The target is the toxin HicA from Alphaproteobacteria.

Target sequence: MVKPAKLYQQLLASRAGVISFRDFVRLLEAFGFVHDRTIGSHRQYVHPKVPRSLPVQPTGKDAKRYQVRELLDIVEAYGLHIEK

Starting nanobody, numbered sequentially along the chain: QVQLQESGGGLVQPGGSLRLSCAASGFAISDDTMYWVRQAPEKGLEWVSTIDKSGSKIYYKDSVKGRFTVSRDNAKNTLYLQMNSLKPEDAAQYYCAKREYGRYGPSYGLDASIYRGQGTQVTVSS

A model of the two together, with the target as the first chain:
Amino acid sequence: MVKPAKLYQQLLASRAGVISFRDFVRLLEAFGFVHDRTIGSHRQYVHPKVPRSLPVQPTGKDAKRYQVRELLDIVEAYGLHIEK
Amino acid sequence: QVQLQESGGGLVQPGGSLRLSCAASGFAISDDTMYWVRQAPEKGLEWVSTIDKSGSKIYYKDSVKGRFTVSRDNAKNTLYLQMNSLKPEDAAQYYCAKREYGRYGPSYGLDASIYRGQGTQVTVSS
């Protein structure tokens, strides 16, 4: 099982990289995001420092690329760090 | 239609106090998480404080903790930021913001998701 910090470094090295939905959620939680509510088919993950939720669609395979990109953009813009 | 209007800014000396107000309409401020953010001319948007819908989870940026207090009056639908012991580094345009829940699809960026008012200027000078 790849630890969230290593997952993050791998994504920074290759933005075209594919990660499983399970690993994406583990990364979200490691940055301090929590599931707040579900709107339609999307889980809305929120962070106390970010005024916008990150909508995440549960899938049985890989996380959607644009959702991974949105996480990386938010982490950079708000200076988020892995909290564990 | 969600509207936010900040007020209460002004010029103060270092060590002084100001109380900012954020009048909301089109939604109840108790229904979701509210934020205070600020922007200085040479810096990007900076997070200051968060109060969740229950009012029991309150977060502060480390540099303002102990000096700033967020509160709200649900009957007036108004959010407040009490700022004490103001420092020159606190000078900025201050905004309140409502948490935006993201839309589907790749067309939404970070700046488009921040719903805020016009802001109120806080200036700290000796």

Every structure and effect described here is a computational prediction, not a measurement.

Q: What does Y101S, in the binder's CDR3 loop, do?

A: It is predicted to weaken binding. Tyr101 hydrogen-bonds to the target's Asp36 and Arg37 and lies against Arg37, Ile39, Gln44 and Ser53. The serine variant cannot be placed reliably, but so short a side chain probably cannot span that patch. The starting design remains the current lead.

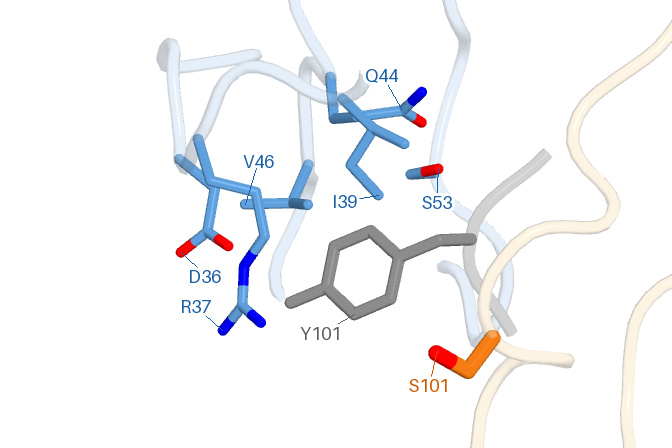
Y101S overlaid on the earlier pose, with the old side chain gray, the new one orange and target residues, including Asp36, Arg37 and Ile39, blue. Here and below, any dashes link polar atoms that lie close in one sampled model; some don't hold up in repeat predictions, and the text doesn't count them.

Q: How does asparagine fare there, in Y101N?

A: Predicted binding is weaker, and the pose is uncertain. An amide can form hydrogen bonds, but it likely cannot replace the broad surface of the ring.

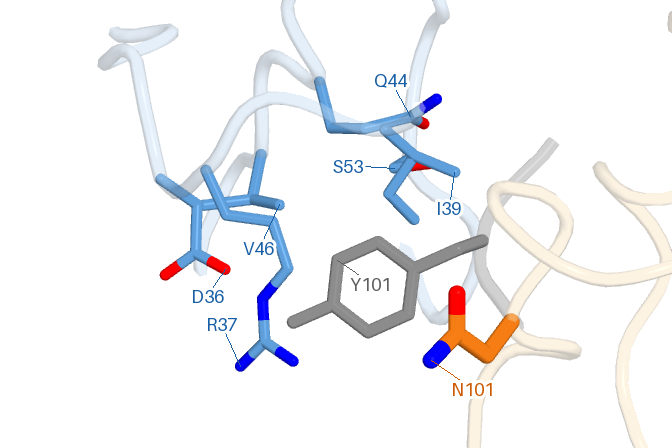
Y101N overlaid on the earlier pose, near target Asp36, Arg37 and Gln44.

Q: What happens with Y35I, in CDR1?

A: It ranks about the same and is not kept. Tyr35 touches the target's Val50 and Pro51 and hydrogen-bonds to the Val50 backbone, whereas isoleucine retains only the Pro51 contact. Gains elsewhere may compensate, including a hydrogen bond from binder Arg99 to the backbone of target His47.

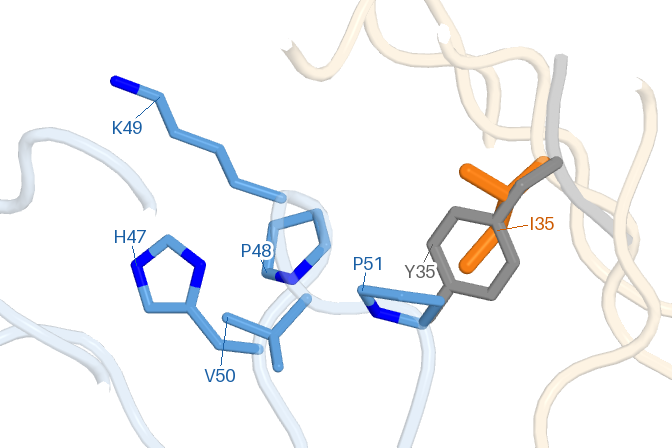
Y35I beside the target stretch from His47 to Pro51.

Q: What about removing a hydroxyl in CDR2, with Y59F?

A: Predicted affinity is essentially unchanged, so Tyr59 stays. Either ring rests against the target's Pro48, which suggests that the hydroxyl adds little.

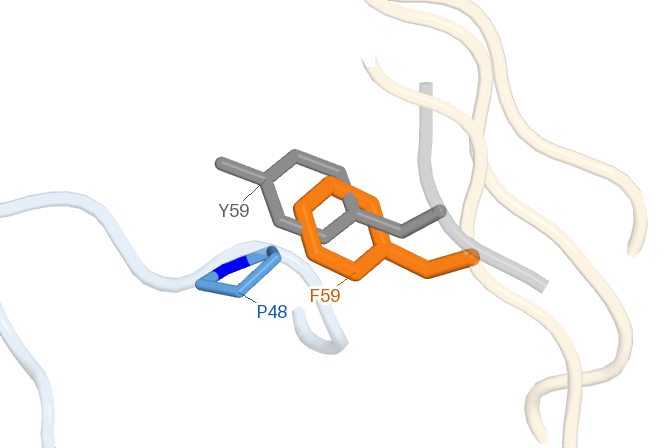
Y59F next to target Pro48.

Q: What is the effect of G105A, in CDR3?

A: Predicted binding holds level. Gly105 only grazes the target's Tyr66 and Glu70, while alanine settles against Tyr66. Binder Ser113 also gains a hydrogen bond to target Arg52, but the added contacts bring no clear advantage, and glycine is retained.

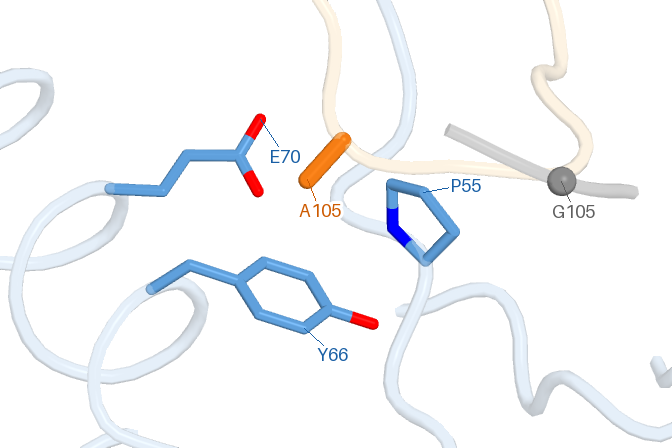
G105A with the old binder overlaid on the new pose, near target Pro55, Tyr66 and Glu70.

Q: How does K98L, at the base of CDR3, compare?

A: It ranks alongside the current lead and is not adopted. Lysine and leucine both merely brush the target's Pro51. Other shifts may cancel out: binder Arg99 meets target Arg52 and binder Lys53 no longer sits near the like charge of target Arg37, but binder Tyr101 loses its hydrogen bond to Arg37.

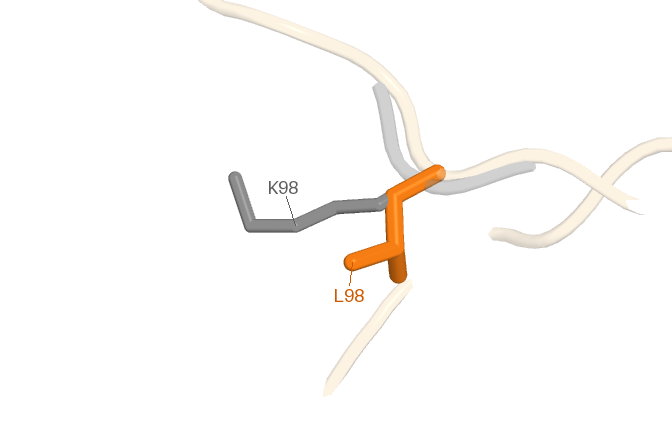
K98L, with no target residue close enough to draw.

Q: What comes of D32W, in CDR1?

A: There is little change in predicted binding, and Asp32 stays. The aspartate has only a glancing contact with the target's Arg37. No dependable pose emerges for the variant, so what the tryptophan does is unknown.

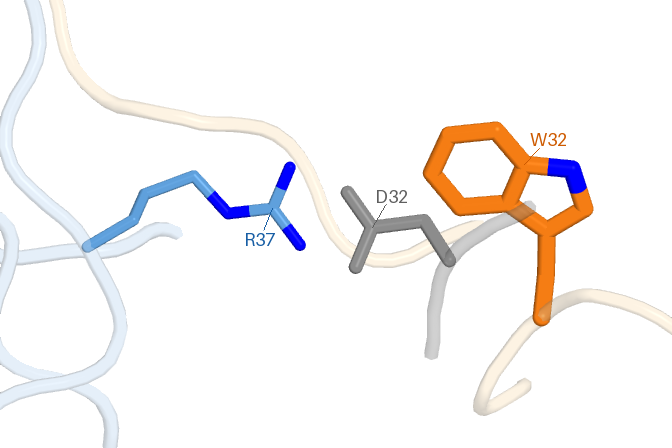
D32W near target Arg37.

Q: What does a positive charge do in CDR3, with Y101K?

A: This substitution is predicted to impair binding. Its pose is unresolved, but lysine lacks the flat ring that covers the target's Ile39 and neighbors, and its charge could be unwelcome beside Arg37.

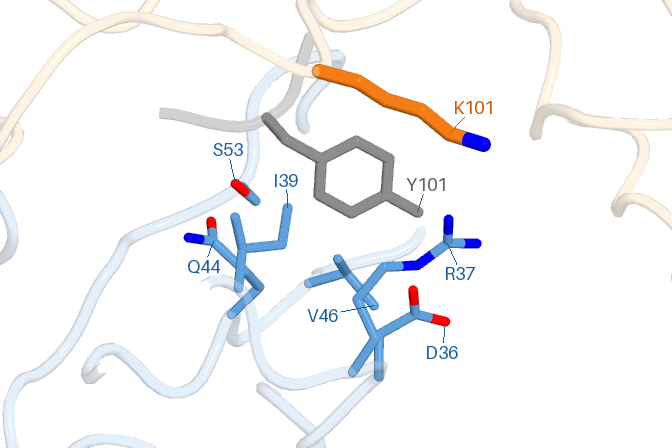
Y101K overlaid on the earlier pose, near target Asp36, Arg37 and Ile39.

Q: And arginine, in Y101R?

A: It ranks worse, also without a trustworthy pose. Arginine could in principle pair with the target's Asp36, yet no benefit appears. Since small polar and long charged replacements all fall short, loss of the tyrosine's ring and hydroxyl is the simplest shared explanation.

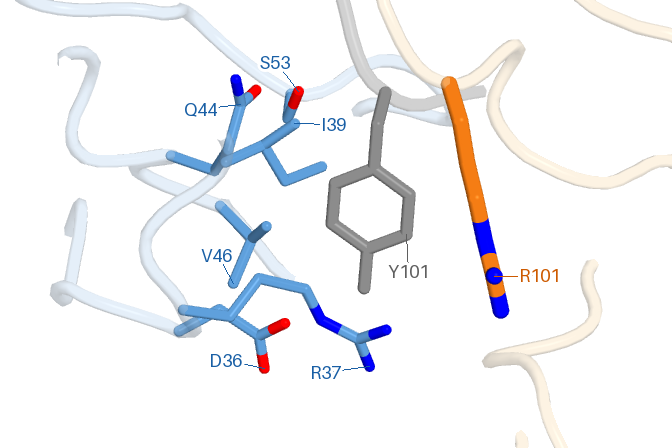
Y101R overlaid on the earlier pose, near target Asp36, Arg37 and Ser53.

Q: How does T50Y, in CDR2, turn out?

A: Predicted affinity is lower. The binder's Thr50 hydrogen-bonds to the backbone of target Pro48. A much larger tyrosine may break that bond and crowd the loop, although the variant's placement is too uncertain to tell.

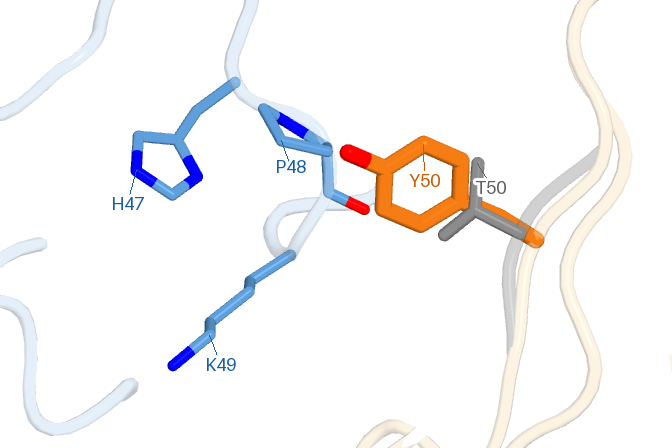
T50Y overlaid on the earlier pose, beside target His47, Pro48 and Lys49.

Q: What does Y35F do in CDR1?

A: It is predicted to improve binding and becomes the current lead. Phenylalanine gives up the hydrogen bond to the target's Val50 backbone but stays against both Val50 and Pro51. Binder Arg99 gains a bond to the backbone of target His47, as it does with Y35I, so that bond alone is unlikely to explain the gain. The site seems to favor a nonpolar side chain that reaches both Val50 and Pro51.

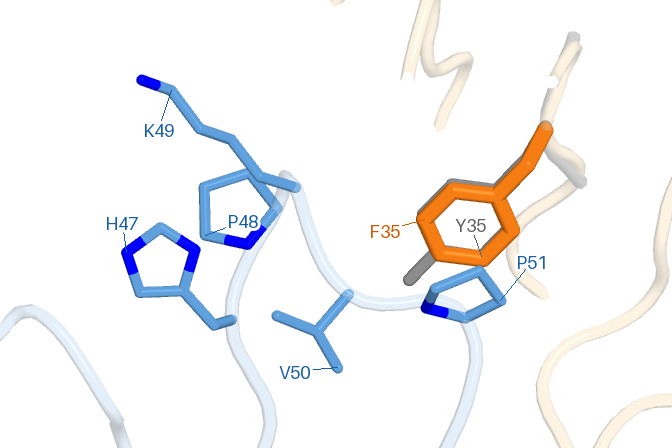
Y35F beside the target stretch from His47 to Pro51.

Q: What follows from reversing a CDR3 charge with R103D?

A: Predicted binding is about the same, and the substitution is dropped. Arg103 skims the target's Pro55, whereas aspartate hydrogen-bonds to His42 and Tyr66 and contacts His42 and Pro55. The cost of stripping water from a carboxylate may offset those bonds.

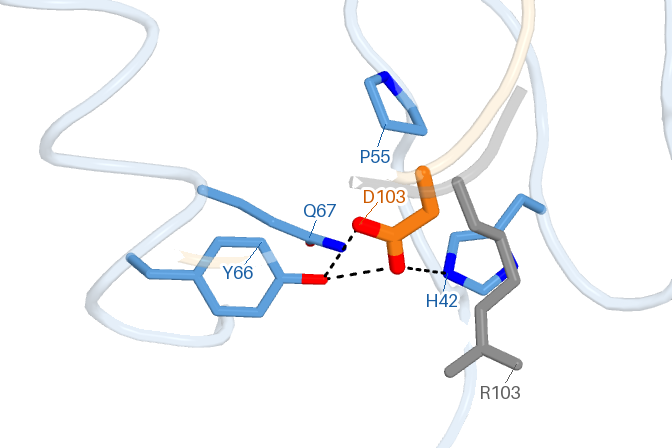
R103D among target His42, Pro55, Tyr66 and Gln67.

Q: What about the neighboring substitution, Y104S?

A: It ranks level with the current lead, which stands. Tyr104 has no consistent partner on the target in this design, so there may be little to lose. Serine picks up a contact with target Pro55, to no evident benefit.

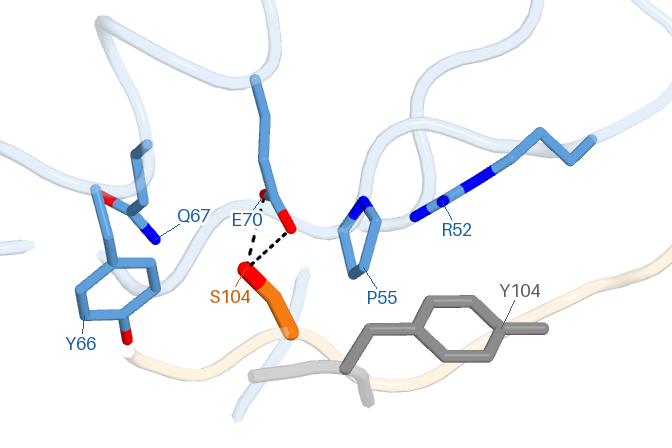
Y104S near target Arg52, Pro55 and Tyr66.

Q: How does E100A, in CDR3, fare?

A: Predicted binding is stronger, making Y35F/E100A the current lead. The backbone of Glu100 hydrogen-bonds to the backbones of target Pro51 and Ser53, while Ala100 makes no lasting contact. Elsewhere, binder Leu110 now meets target Asp73. Alanine has the same backbone groups, so the loop has probably rearranged, but the contacts do not clearly explain the gain.

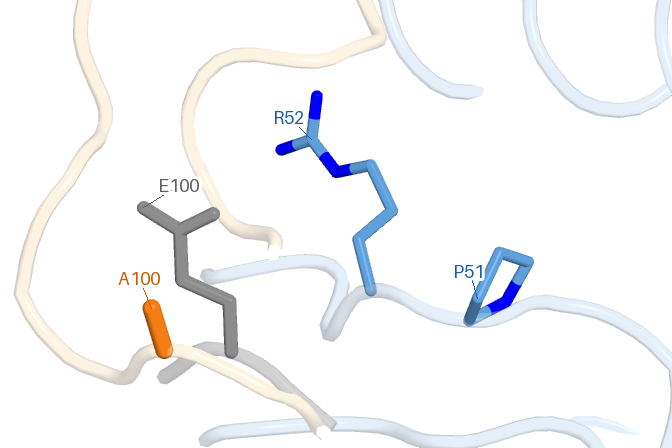
E100A beside target Pro51 and Arg52.

Q: What does R103D do on this new background?

A: Predicted affinity hardly moves, so Arg103 stays. Here arginine has no stable contact, and aspartate only brushes the target's Gln44 and Pro55. Its earlier hydrogen bonds do not recur, suggesting that they depend on the loop's arrangement.

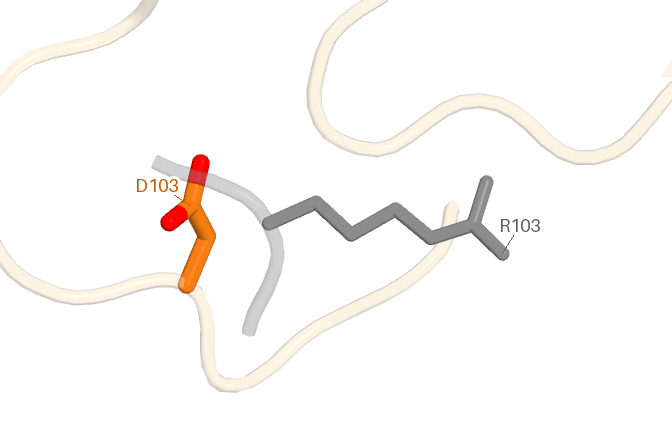
R103D, with no target residue near enough to show.

Q: What is the result of Y104L, in CDR3?

A: It is predicted to weaken binding. In the current lead, Tyr104 lies against the target's His42 and Pro55, and leucine holds neither contact. The neutral Y104S trial predates E100A, so the ring may matter only once it engages the target, though the two replacements also differ.

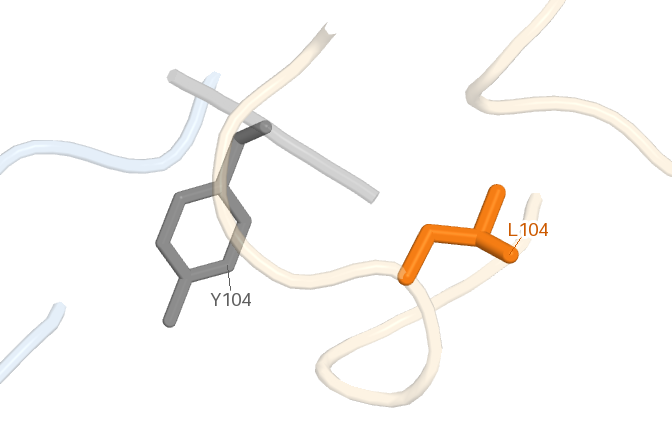
Y104L with the old binder overlaid on the new pose and no target residue close enough to draw.

Q: How does R99H, also in CDR3, compare?

A: Predicted affinity is far lower. Arg99 stretches along the target's Val46, Pro51, Arg52 and Ser53 and hydrogen-bonds to the backbones of His47 and Val50. Histidine bonds to the Ser53 backbone instead and loses the Val46 contact. Arginine's reach and multiple hydrogen-bond donors probably suit this loop's backbone carbonyls in a way the shorter ring cannot match.

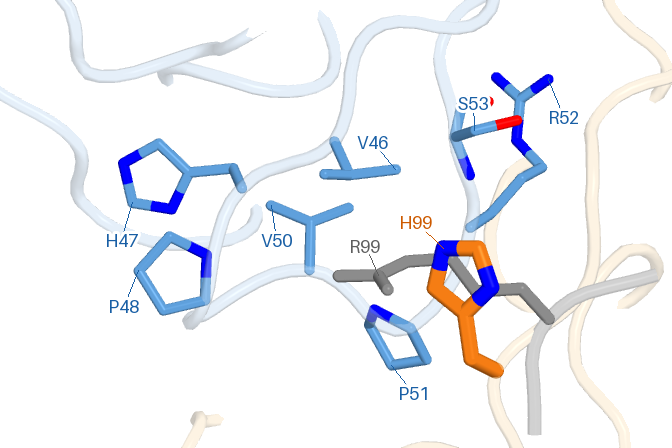
R99H with target residues including Val46, His47, Val50 and Ser53.

Q: What happens when L110E puts an acid into CDR3?

A: The variant ranks better, and Y35F/E100A/L110E becomes the current lead. Leu110 sits against the target's Asp73 and Ile74, while glutamate leaves them and just grazes Arg52. Attraction to that positive charge is plausible, but no salt bridge is seen, so the reason remains uncertain.

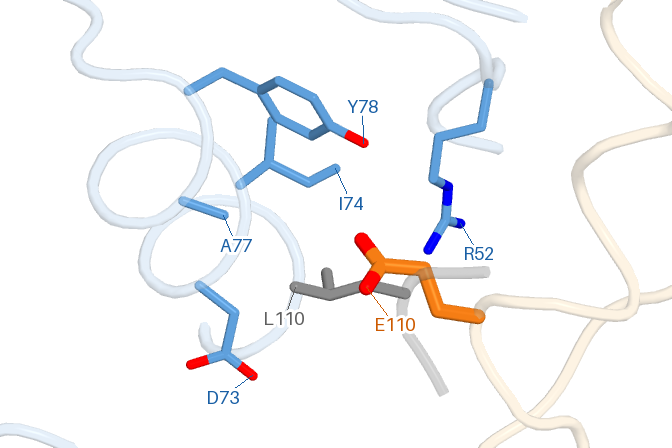
L110E near target Arg52, Asp73 and Ile74.

Q: What does I114V do at the end of CDR3?

A: Predicted binding is far weaker. Ile114 presses on the target's Pro51 and Arg52, and valine, one carbon smaller, keeps no steady contact. Binder Val37, Arg99 and Tyr104 also lose touch with target Pro51, Ser53 and Pro55, respectively, even as the backbone bonds at binder position 100 return. Isoleucine may therefore help position the whole loop.

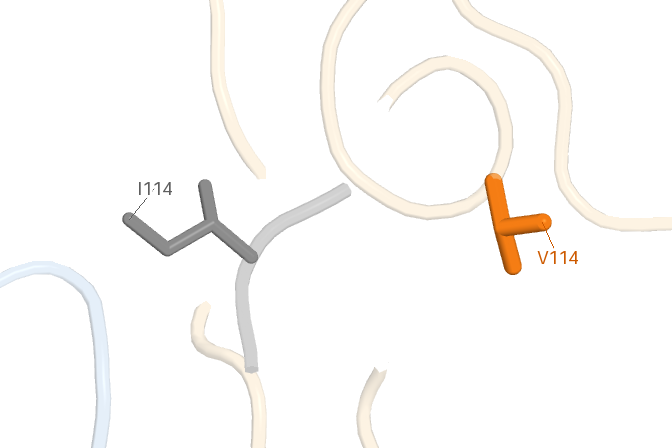
I114V with the old binder overlaid on the new pose and no target residue near enough to show.

The best design overall carries Y35F/E100A/L110E. It ranks far better than the start, and its interface is predicted with moderate confidence.

Final sequence: QVQLQESGGGLVQPGGSLRLSCAASGFAISDDTMFWVRQAPEKGLEWVSTIDKSGSKIYYKDSVKGRFTVSRDNAKNTLYLQMNSLKPEDAAQYYCAKRAYGRYGPSYGEDASIYRGQGTQVTVSS

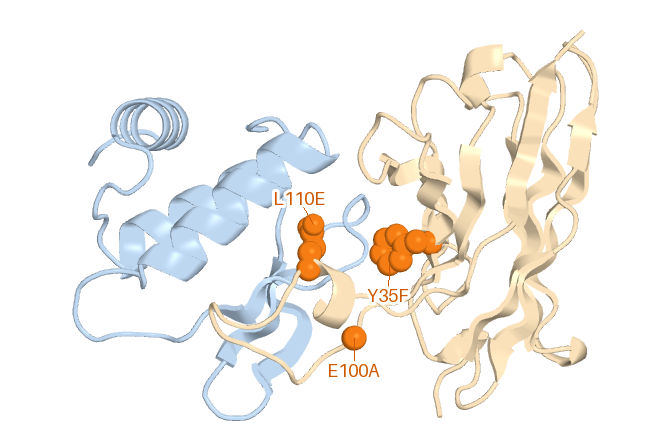
The final complex, with the target pale blue, the binder pale orange and side chains that differ from the start as orange spheres.

The predictions favor a binder that grips HicA's loop from His47 to Ser53. Nonpolar side chains gather around target Pro51: the binder's Phe35, Val37 and Ile114, with phenylalanine preferred to tyrosine or isoleucine at 35. Binder Arg99 supplies a long hydrogen-bond donor for the loop's backbone, and Thr50 a small one at target Pro48. The rings of binder Trp47 and Tyr59 meet target Lys49 and Pro48, and phenylalanine serves about equally at 59.

Beyond that loop, the predictions favor binder Tyr101 against target Arg37, Ile39 and Gln44, and binder Tyr104 against target His42 and Pro55. Alanine at binder position 100 and glutamate at 110 rank better despite little direct contact. The changes most to avoid in the binder are shortening Arg99 or Ile114, followed by small polar or positive residues at 101, a bulky ring at 50 and leucine at 104. Extra contacts at 103 or 105 bring no clear predicted gain.